# Side-chain swaps in a nanobody against the SurA PpiC domain

The target is the PpiC domain of the chaperone SurA from Alkalilimnicola ehrlichii.

Target sequence: VTETRARHILIRTDGDVITDEDARLRLRSLLERIEAGESFAELAEAYSEDPGSAARGGDLGWTQPGQLVPEFQGAMDALEEGQISAPFASPFGWHIVQVTD

Starting nanobody, numbered sequentially rather than by an antibody scheme: QVQLQESGGGLVQAGGSLRLSCAASGTISSDNPMGWYRQAPGKERELVASISSGGSTRYADSVKGRFTISRDNAKNTVYLQMNSLKPEDTAVYYCAVLISAVLPRRDDYAYWGQGTQVTVSS

Here is the predicted structure of the unmutated complex.
Amino acid sequence: VTETRARHILIRTDGDVITDEDARLRLRSLLERIEAGESFAELAEAYSEDPGSAARGGDLGWTQPGQLVPEFQGAMDALEEGQISAPFASPFGWHIVQVTD
Amino acid sequence: QVQLQESGGGLVQAGGSLRLSCAASGTISSDNPMGWYRQAPGKERELVASISSGGSTRYADSVKGRFTISRDNAKNTVYLQMNSLKPEDTAVYYCAVLISAVLPRRDDYAYWGQGTQVTVSS
Repeated sequence: VTETRARHILIRTDGDVITDEDARLRLRSLLERIEAGESFAELAEAYSEDPGSAARGGDLGWTQPGQLVPEFQGAMDALEEGQISAPFASPFGWHIVQVTD
Repeated sequence: QVQLQESGGGLVQAGGSLRLSCAASGTISSDNPMGWYRQAPGKERELVASISSGGSTRYADSVKGRFTISRDNAKNTVYLQMNSLKPEDTAVYYCAVLISAVLPRRDDYAYWGQGTQVTVSS
């Protein structure tokens, strides 16, 4: 049983326009909104900059080892079902991920 | 279609330096980060350093202060300057052009080079 279903929100970084700190803070704000009852899926649709999943509420579907950049896989592996990660970095920018099944 | 060719690996004594190069052929989107991953025997492939087309860099904690990534967008080439090398840096180093943080269905998340061996002796 190596498949994990997850969803995420990506804030892309550009060294001159949006910094790592700005992206991280944006994700912390979104986490606070989710904790306050706003929908992860609606926030992903509104704010995620991952064109491959944003329109599906950030849903990645079922993932298998090797389908994700290693740093994303590592963040996901640290989570229990339902748990949302702290902001973490990849070469694309900053993410939060939630294991949904 | 993108093809990647690494060069610059080899055998070096601890404390030494190496400079890796990776030239990409083909068309690369301005949104595609480039970088270096490494894989030691028996370990998972890990991110070493990445750089965006805009120049934003990331480094693994284990290499910060010792490795420097740079990019020449006109030549579609990424470089990794590795200083103060340690035996634990021994690995195959792979150049990558990253397409997506996650696979959009069944496509690969990156184009990969063949890898270049870096061996650091004590």

All structures and binding changes here are computed, not measured, and reflect how a prediction model scores each variant's interface.

## 1. P104R

The binder's CDR3 swap P104R gives a predicted loss against the starting nanobody, which remains the template, the best design so far. P104 has no steady contact with the target, and the arginine variant cannot be placed confidently. Proline's rigidity may help shape this version of the loop, but the contacts offer no explanation.

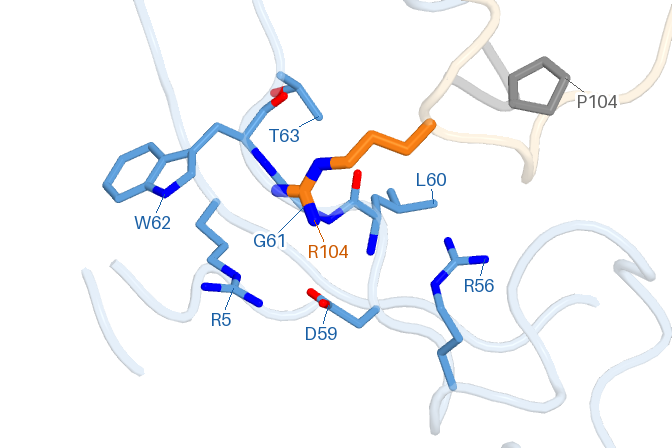
P104R is overlaid on the template's pose near target D59, L60 and W62, with the old side chain gray, the new one orange and target residues blue. Here and below, any dashes link polar atoms that lie close in one sampled model; a bond that most other predictions lack is treated as absent in the text.

## 2. S56D, L98W, Y109L

Combining S56D in CDR2 with L98W and Y109L in CDR3 is disfavored by the calculation. In the template, S56 grazes target T13, L98 rests against target P91 and F92, and Y109 lies along target Q67, L68 and V69. The variant has no reliable pose. Enlarging one packing residue while shrinking another could spoil the fit.

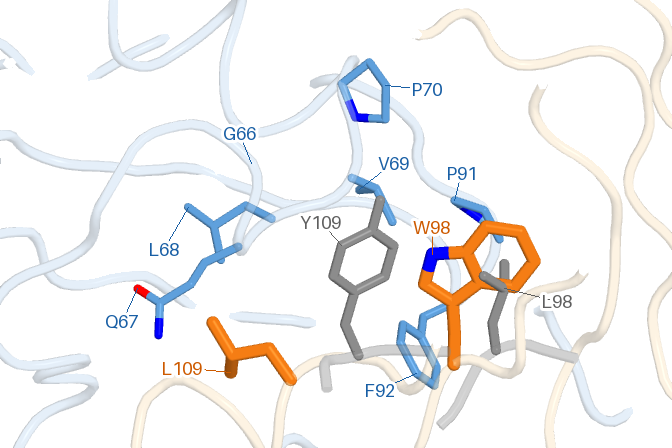
L98W and Y109L are shown with target G66 to P70, P91 and F92.

## 3. R58Y, A101S

With R58Y in CDR2 and A101S in CDR3, the predicted effect is negative. R58 forms a salt bridge with target D20, hydrogen-bonds to target T13 and the S90 backbone, and packs around target A89. A101 touches target F92. The new pose is uncertain, but tyrosine lacks the charge for that salt bridge, and serine makes a nonpolar contact residue polar.

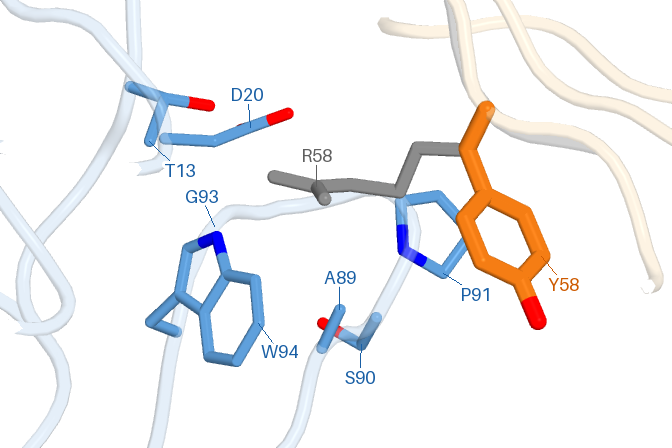
R58Y is overlaid on the template's pose beside target T13, D20, A89 and S90.

## 4. S52T, L103S

S52T in CDR2 and L103S in CDR3 bring a predicted gain, and this design becomes the template. S52 has no steady partner, whereas threonine, with its extra methyl group, meets target D14. L103 leans on target Q67, while S103 hydrogen-bonds to it through the binder's backbone. A smaller side chain may let the main chains approach, though either swap could account for the gain.

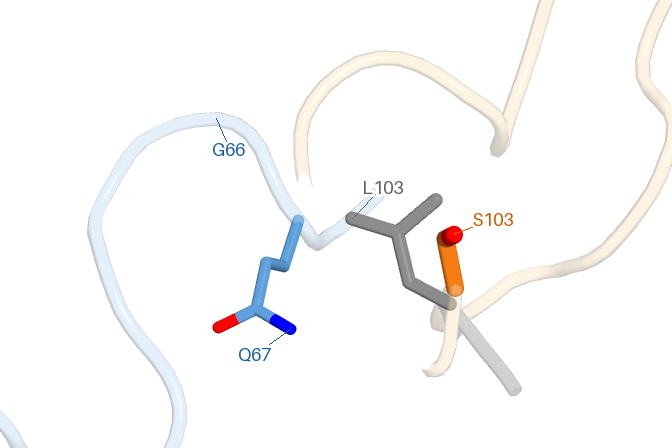
L103S is shown beside target G66 and Q67.

## 5. I99R, P104R

The CDR3 swaps I99R and P104R produce a large predicted loss. I99 only brushes target F92, as P104 does target Q67, and no dependable pose emerges for the variant. Such light contacts explain little. Two more positive charges in a loop already carrying R105 and R106 might disturb its shape.

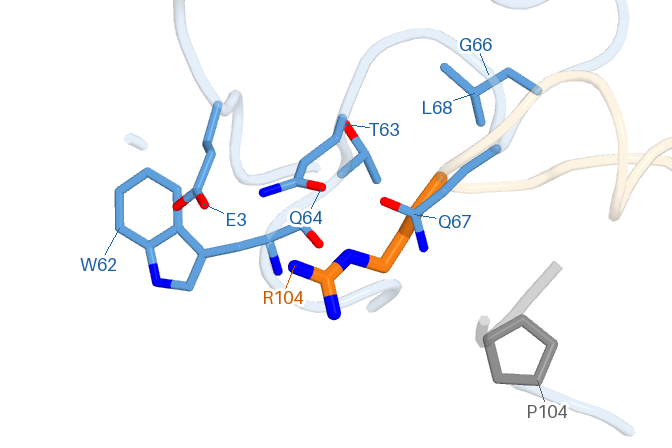
P104R is overlaid on the template's pose near target W62, Q64 and Q67.

## 6. A101V, S103N, P104I

After A101V, S103N and P104I in CDR3, the modelled interaction gets much weaker. In the template, A101 and S103 make main-chain hydrogen bonds with target V69 and Q67, respectively, and P104 grazes Q67. Valine and isoleucine branch close to the backbone and might hinder that pairing, but without a trustworthy pose this is conjecture.

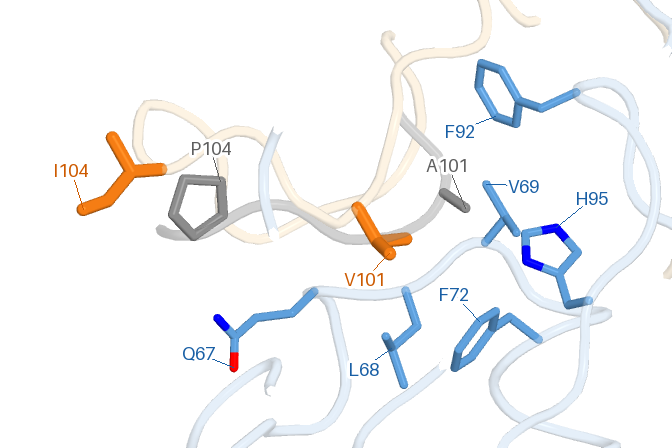
A101V and P104I are overlaid on the template's pose near target Q67, V69 and F92.

## 7. R58Y, A101S, R106G

The design with R58Y, A101S and the CDR3 swap R106G is far inferior by the score. It cannot be positioned confidently. As in design 3, it removes the charge that pairs with target D20 and adds a hydroxyl beside target F92. R106 only skims target Q67, and its share in the result cannot be separated.

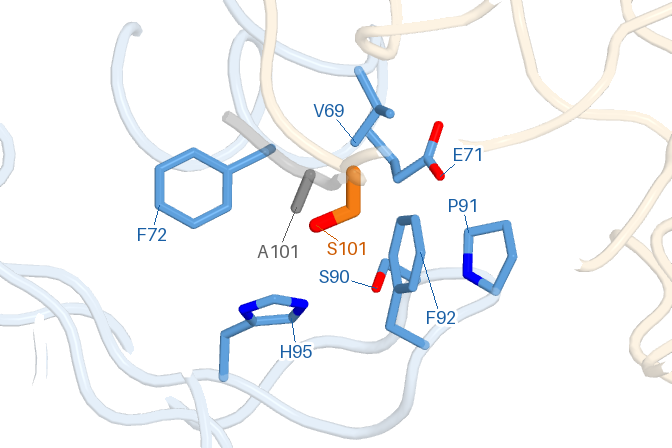
A101S is overlaid on the template's pose among target V69, F72, F92 and H95.

## 8. S100D, A101F, P104R

S100D, A101F and P104R, all in CDR3, yield a large predicted gain and pass into the template. A101 packs only against target F92. F101 fills a pocket lined by target H8, D50, L60, L68, V69, F72, F92 and H95, and keeps the main-chain bond to V69. A phenyl ring suits these largely nonpolar and aromatic walls.

R104 trades proline's light touch on target Q67 for a salt bridge with target D50 and contact with target G52. D100, like the serine before it, hardly touches target V69 and F92. Binder S103 gains packing against Q67, while V102 leaves target L60. Pocket filling and charge pairing are both plausible causes, though neither is isolated. Given designs 1 and 5, any benefit from R104 probably depends on the surrounding loop.

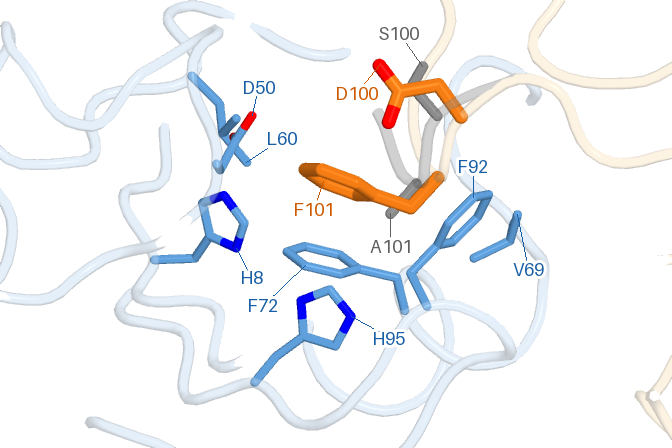
A101F and S100D are shown with target H8, D50, L60, V69, F72, F92 and H95.

## 9. T57A, F101W, Y109S

The calculation strongly disfavors T57A in CDR2 together with F101W and Y109S. Position 57 has no steady contact either way. W101 still reaches target H8, L60, L68 and F72 but loses the rest of the pocket and the bond to V69, suggesting that its ring is too large to seat properly. S109 replaces tyrosine's packing with hydrogen bonds to the target backbone at Q67 and V69. Binder S103 also loses its main-chain bond to Q67.

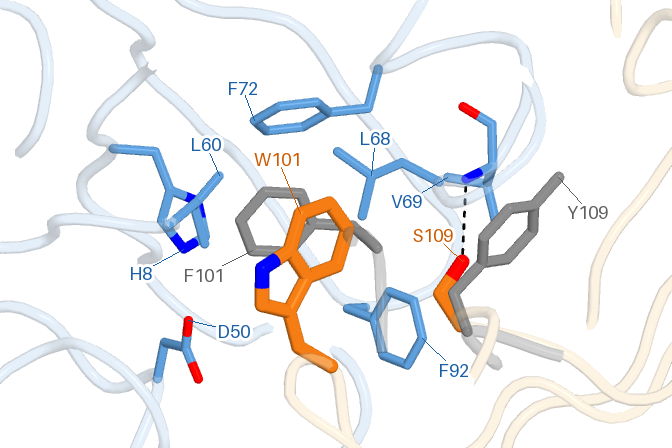
F101W and Y109S are shown near target H8, L60, L68 and F72, with the old binder overlaid on the new pose.

## 10. S50I, Y109W

A large predicted loss follows S50I in CDR2 and Y109W. Isoleucine touches target P91 just as serine does, while the larger ring at 109 gives up target Q67 and reaches P70. In the binder's framework, Y37 loses its hydrogen bond and packing with target E71, and L47 leaves P91. The added bulk may be levering the framework away.

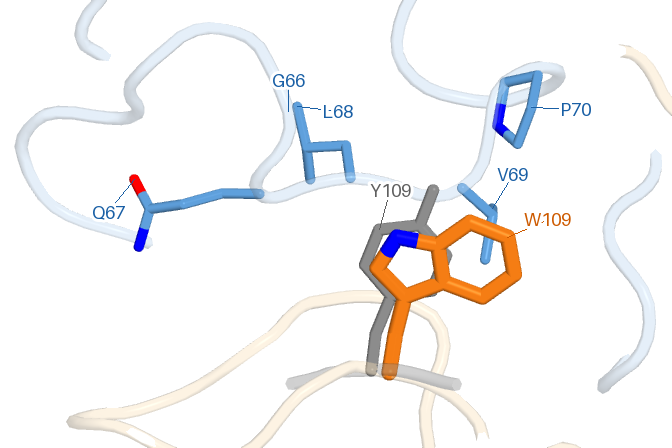
Y109W is shown along target G66 to P70.

## 11. L98W, R104K

L98W with R104K makes the modelled interaction much weaker. W98 keeps leucine's partners, target P91 and F92. K104 remains positive but loses the salt bridge to target D50, making a backbone hydrogen bond to target Q67 instead. Binder L47, F101 and S103 each lose some packing. Lysine may lack the reach of arginine, or tryptophan may crowd the interface.

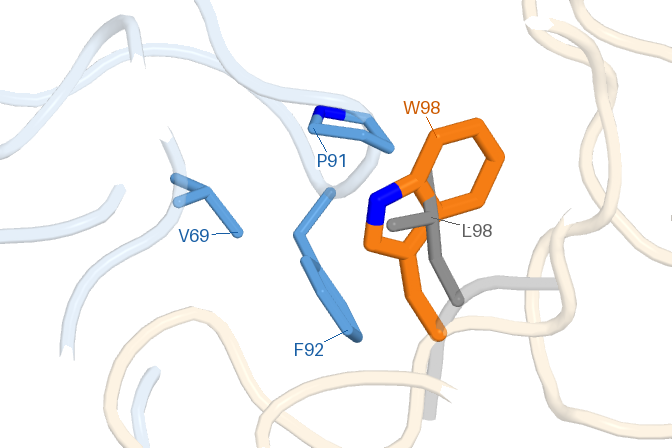
L98W is shown against target V69, P91 and F92.

## 12. S103Y

For S103Y alone, the predicted effect is strongly negative. Tyrosine keeps the main-chain bond and packing with target Q67 and even adds a hydrogen bond, so the contacts do not explain the result. Together with design 4, it suggests that this position prefers a small side chain.

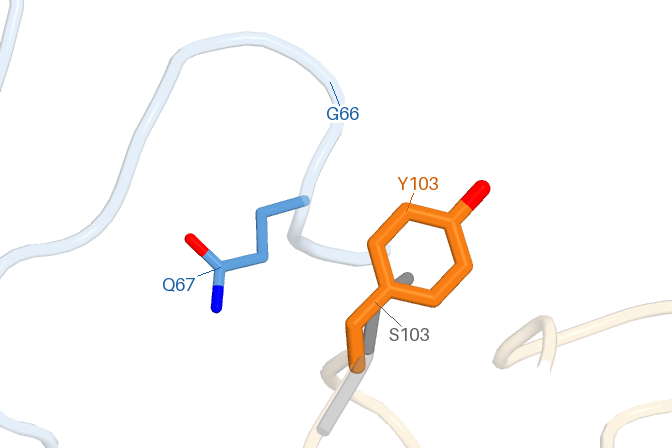
S103Y is shown next to target G66 and Q67.

## 13. D31E, F101S, V102A

D31E in CDR1, with F101S and V102A in CDR3, is far inferior by the score. Neither residue at 31 has a steady partner. S101 exchanges the pocket contacts for a hydrogen bond to target D50, and residue 102 moves from target L68 to P51. The pose shifts, separating binder S103 from target Q67 and breaking the R104 salt bridge. This fits a role for the phenyl ring in anchoring the loop.

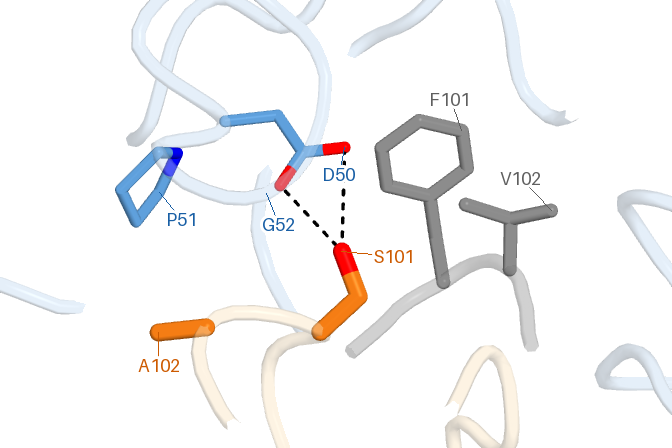
F101S and V102A are shown by target D50, P51 and G52, with the old binder overlaid on the new pose.

## 14. T57I, R104H, Y109E

Together, T57I, R104H and Y109E give a large predicted loss. The variant's pose is unreliable, and T57 has no steady contact to lose. Histidine is shorter than arginine and mostly neutral, so it probably pairs poorly with target D50. Glutamate puts a charge where tyrosine covers the nonpolar target residues L68 and V69.

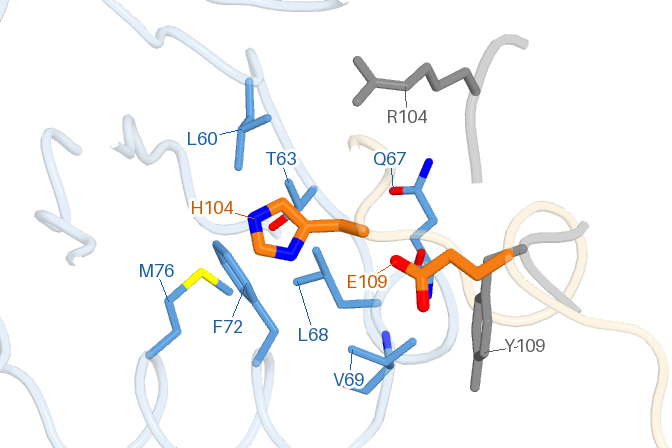
R104H and Y109E are overlaid on the template's pose near target L60, Q67, L68 and V69.

## 15. R106G

R106G by itself is favored by the calculation and joins the template. Neither arginine nor glycine holds a steady contact here, but binder R104 gains a hydrogen bond to the backbone of target G52. Extra flexibility, or less positive charge nearby, may help R104 settle. The same swap appears in design 7, a reminder that a combined result does not judge each of its parts.

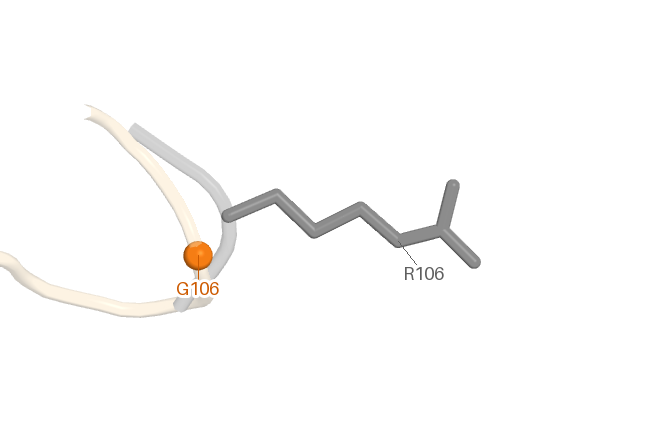
R106G is shown with no target residue close enough to draw.

## 16. S56H, L98M, F101P

With S56H, L98M and F101P, the modelled interaction becomes far weaker. Residue 56 switches its hydrogen bond from target D16 to D20, and M98 still meets target P91 and F92. P101 retains the main-chain bond to target V69 but packs only against F92 and H95, while binder R104 loses its bond to target G52. An underfilled pocket is the likeliest cause.

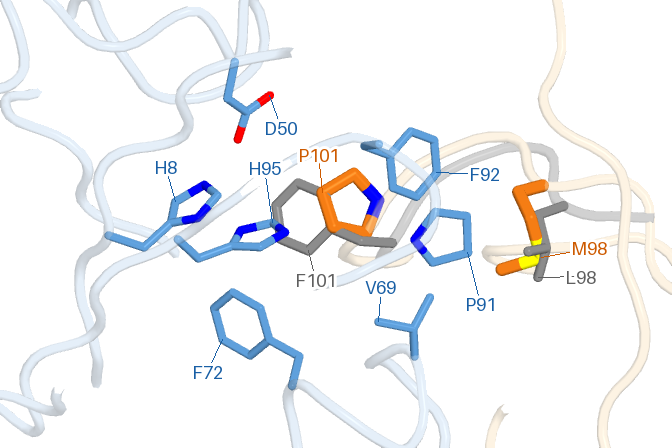
F101P and L98M are shown with target H8, V69, F72, P91, F92 and H95.

## 17. G54R, I99V, D100E

G54R in CDR2, with I99V and D100E in CDR3, is strongly disfavored by the calculation. R54 packs against target D16, which glycine only grazes, and residue 99 still just brushes target F92. The longer E100 brings its negative charge close to target D50, and binder R104 loses its bond to target G52. Repulsion is a plausible cause, though losing glycine's flexibility could also matter.

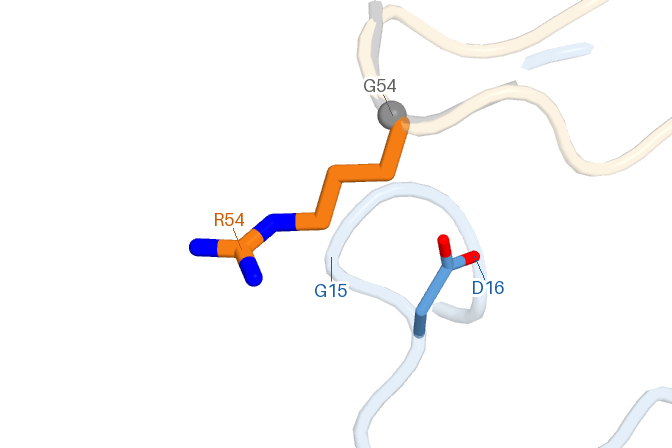
G54R is shown beside target G15 and D16.

## What the target asks of a binder

Design 15 is the best overall and is far superior to the start by the score. It carries S52T, S100D, A101F, L103S, P104R and R106G.

Final sequence: QVQLQESGGGLVQAGGSLRLSCAASGTISSDNPMGWYRQAPGKERELVASITSGGSTRYADSVKGRFTISRDNAKNTVYLQMNSLKPEDTAVYYCAVLIDFVSRRGDDYAYWGQGTQVTVSS

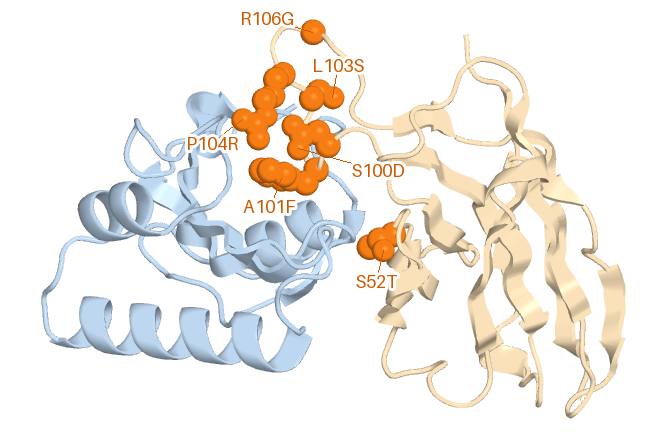
The final complex shows the target in pale blue and the binder in pale orange, with side chains that differ from the start as orange spheres.

The predictions favor a CDR3 that places phenylalanine at 101 in the pocket around target L60, F72 and F92, with arginine at 104 pairing with target D50. Main-chain bonds from binder positions 101 and 103 hold the loop against target V69 and Q67. Single swaps support serine over tyrosine at 103 and glycine over arginine at 106; the other preferences are inferred from combinations.

Around that core, the favored designs keep Y109 along target Q67 to V69, and the modestly sized P33, S50 and L98 against target P91. In CDR2, R58 supplies a positive partner for target D20, while T52 and S56 meet target D14 and D16. Framework residues Y37, R45 and L47 cover the patch around target P70 and E71.

The calculation disfavors designs that shrink or enlarge F101, add bulk at binder positions 50, 98 or 103, or replace R58, R104 or Y109. It also disfavors the design that extends an acidic side chain toward target D50.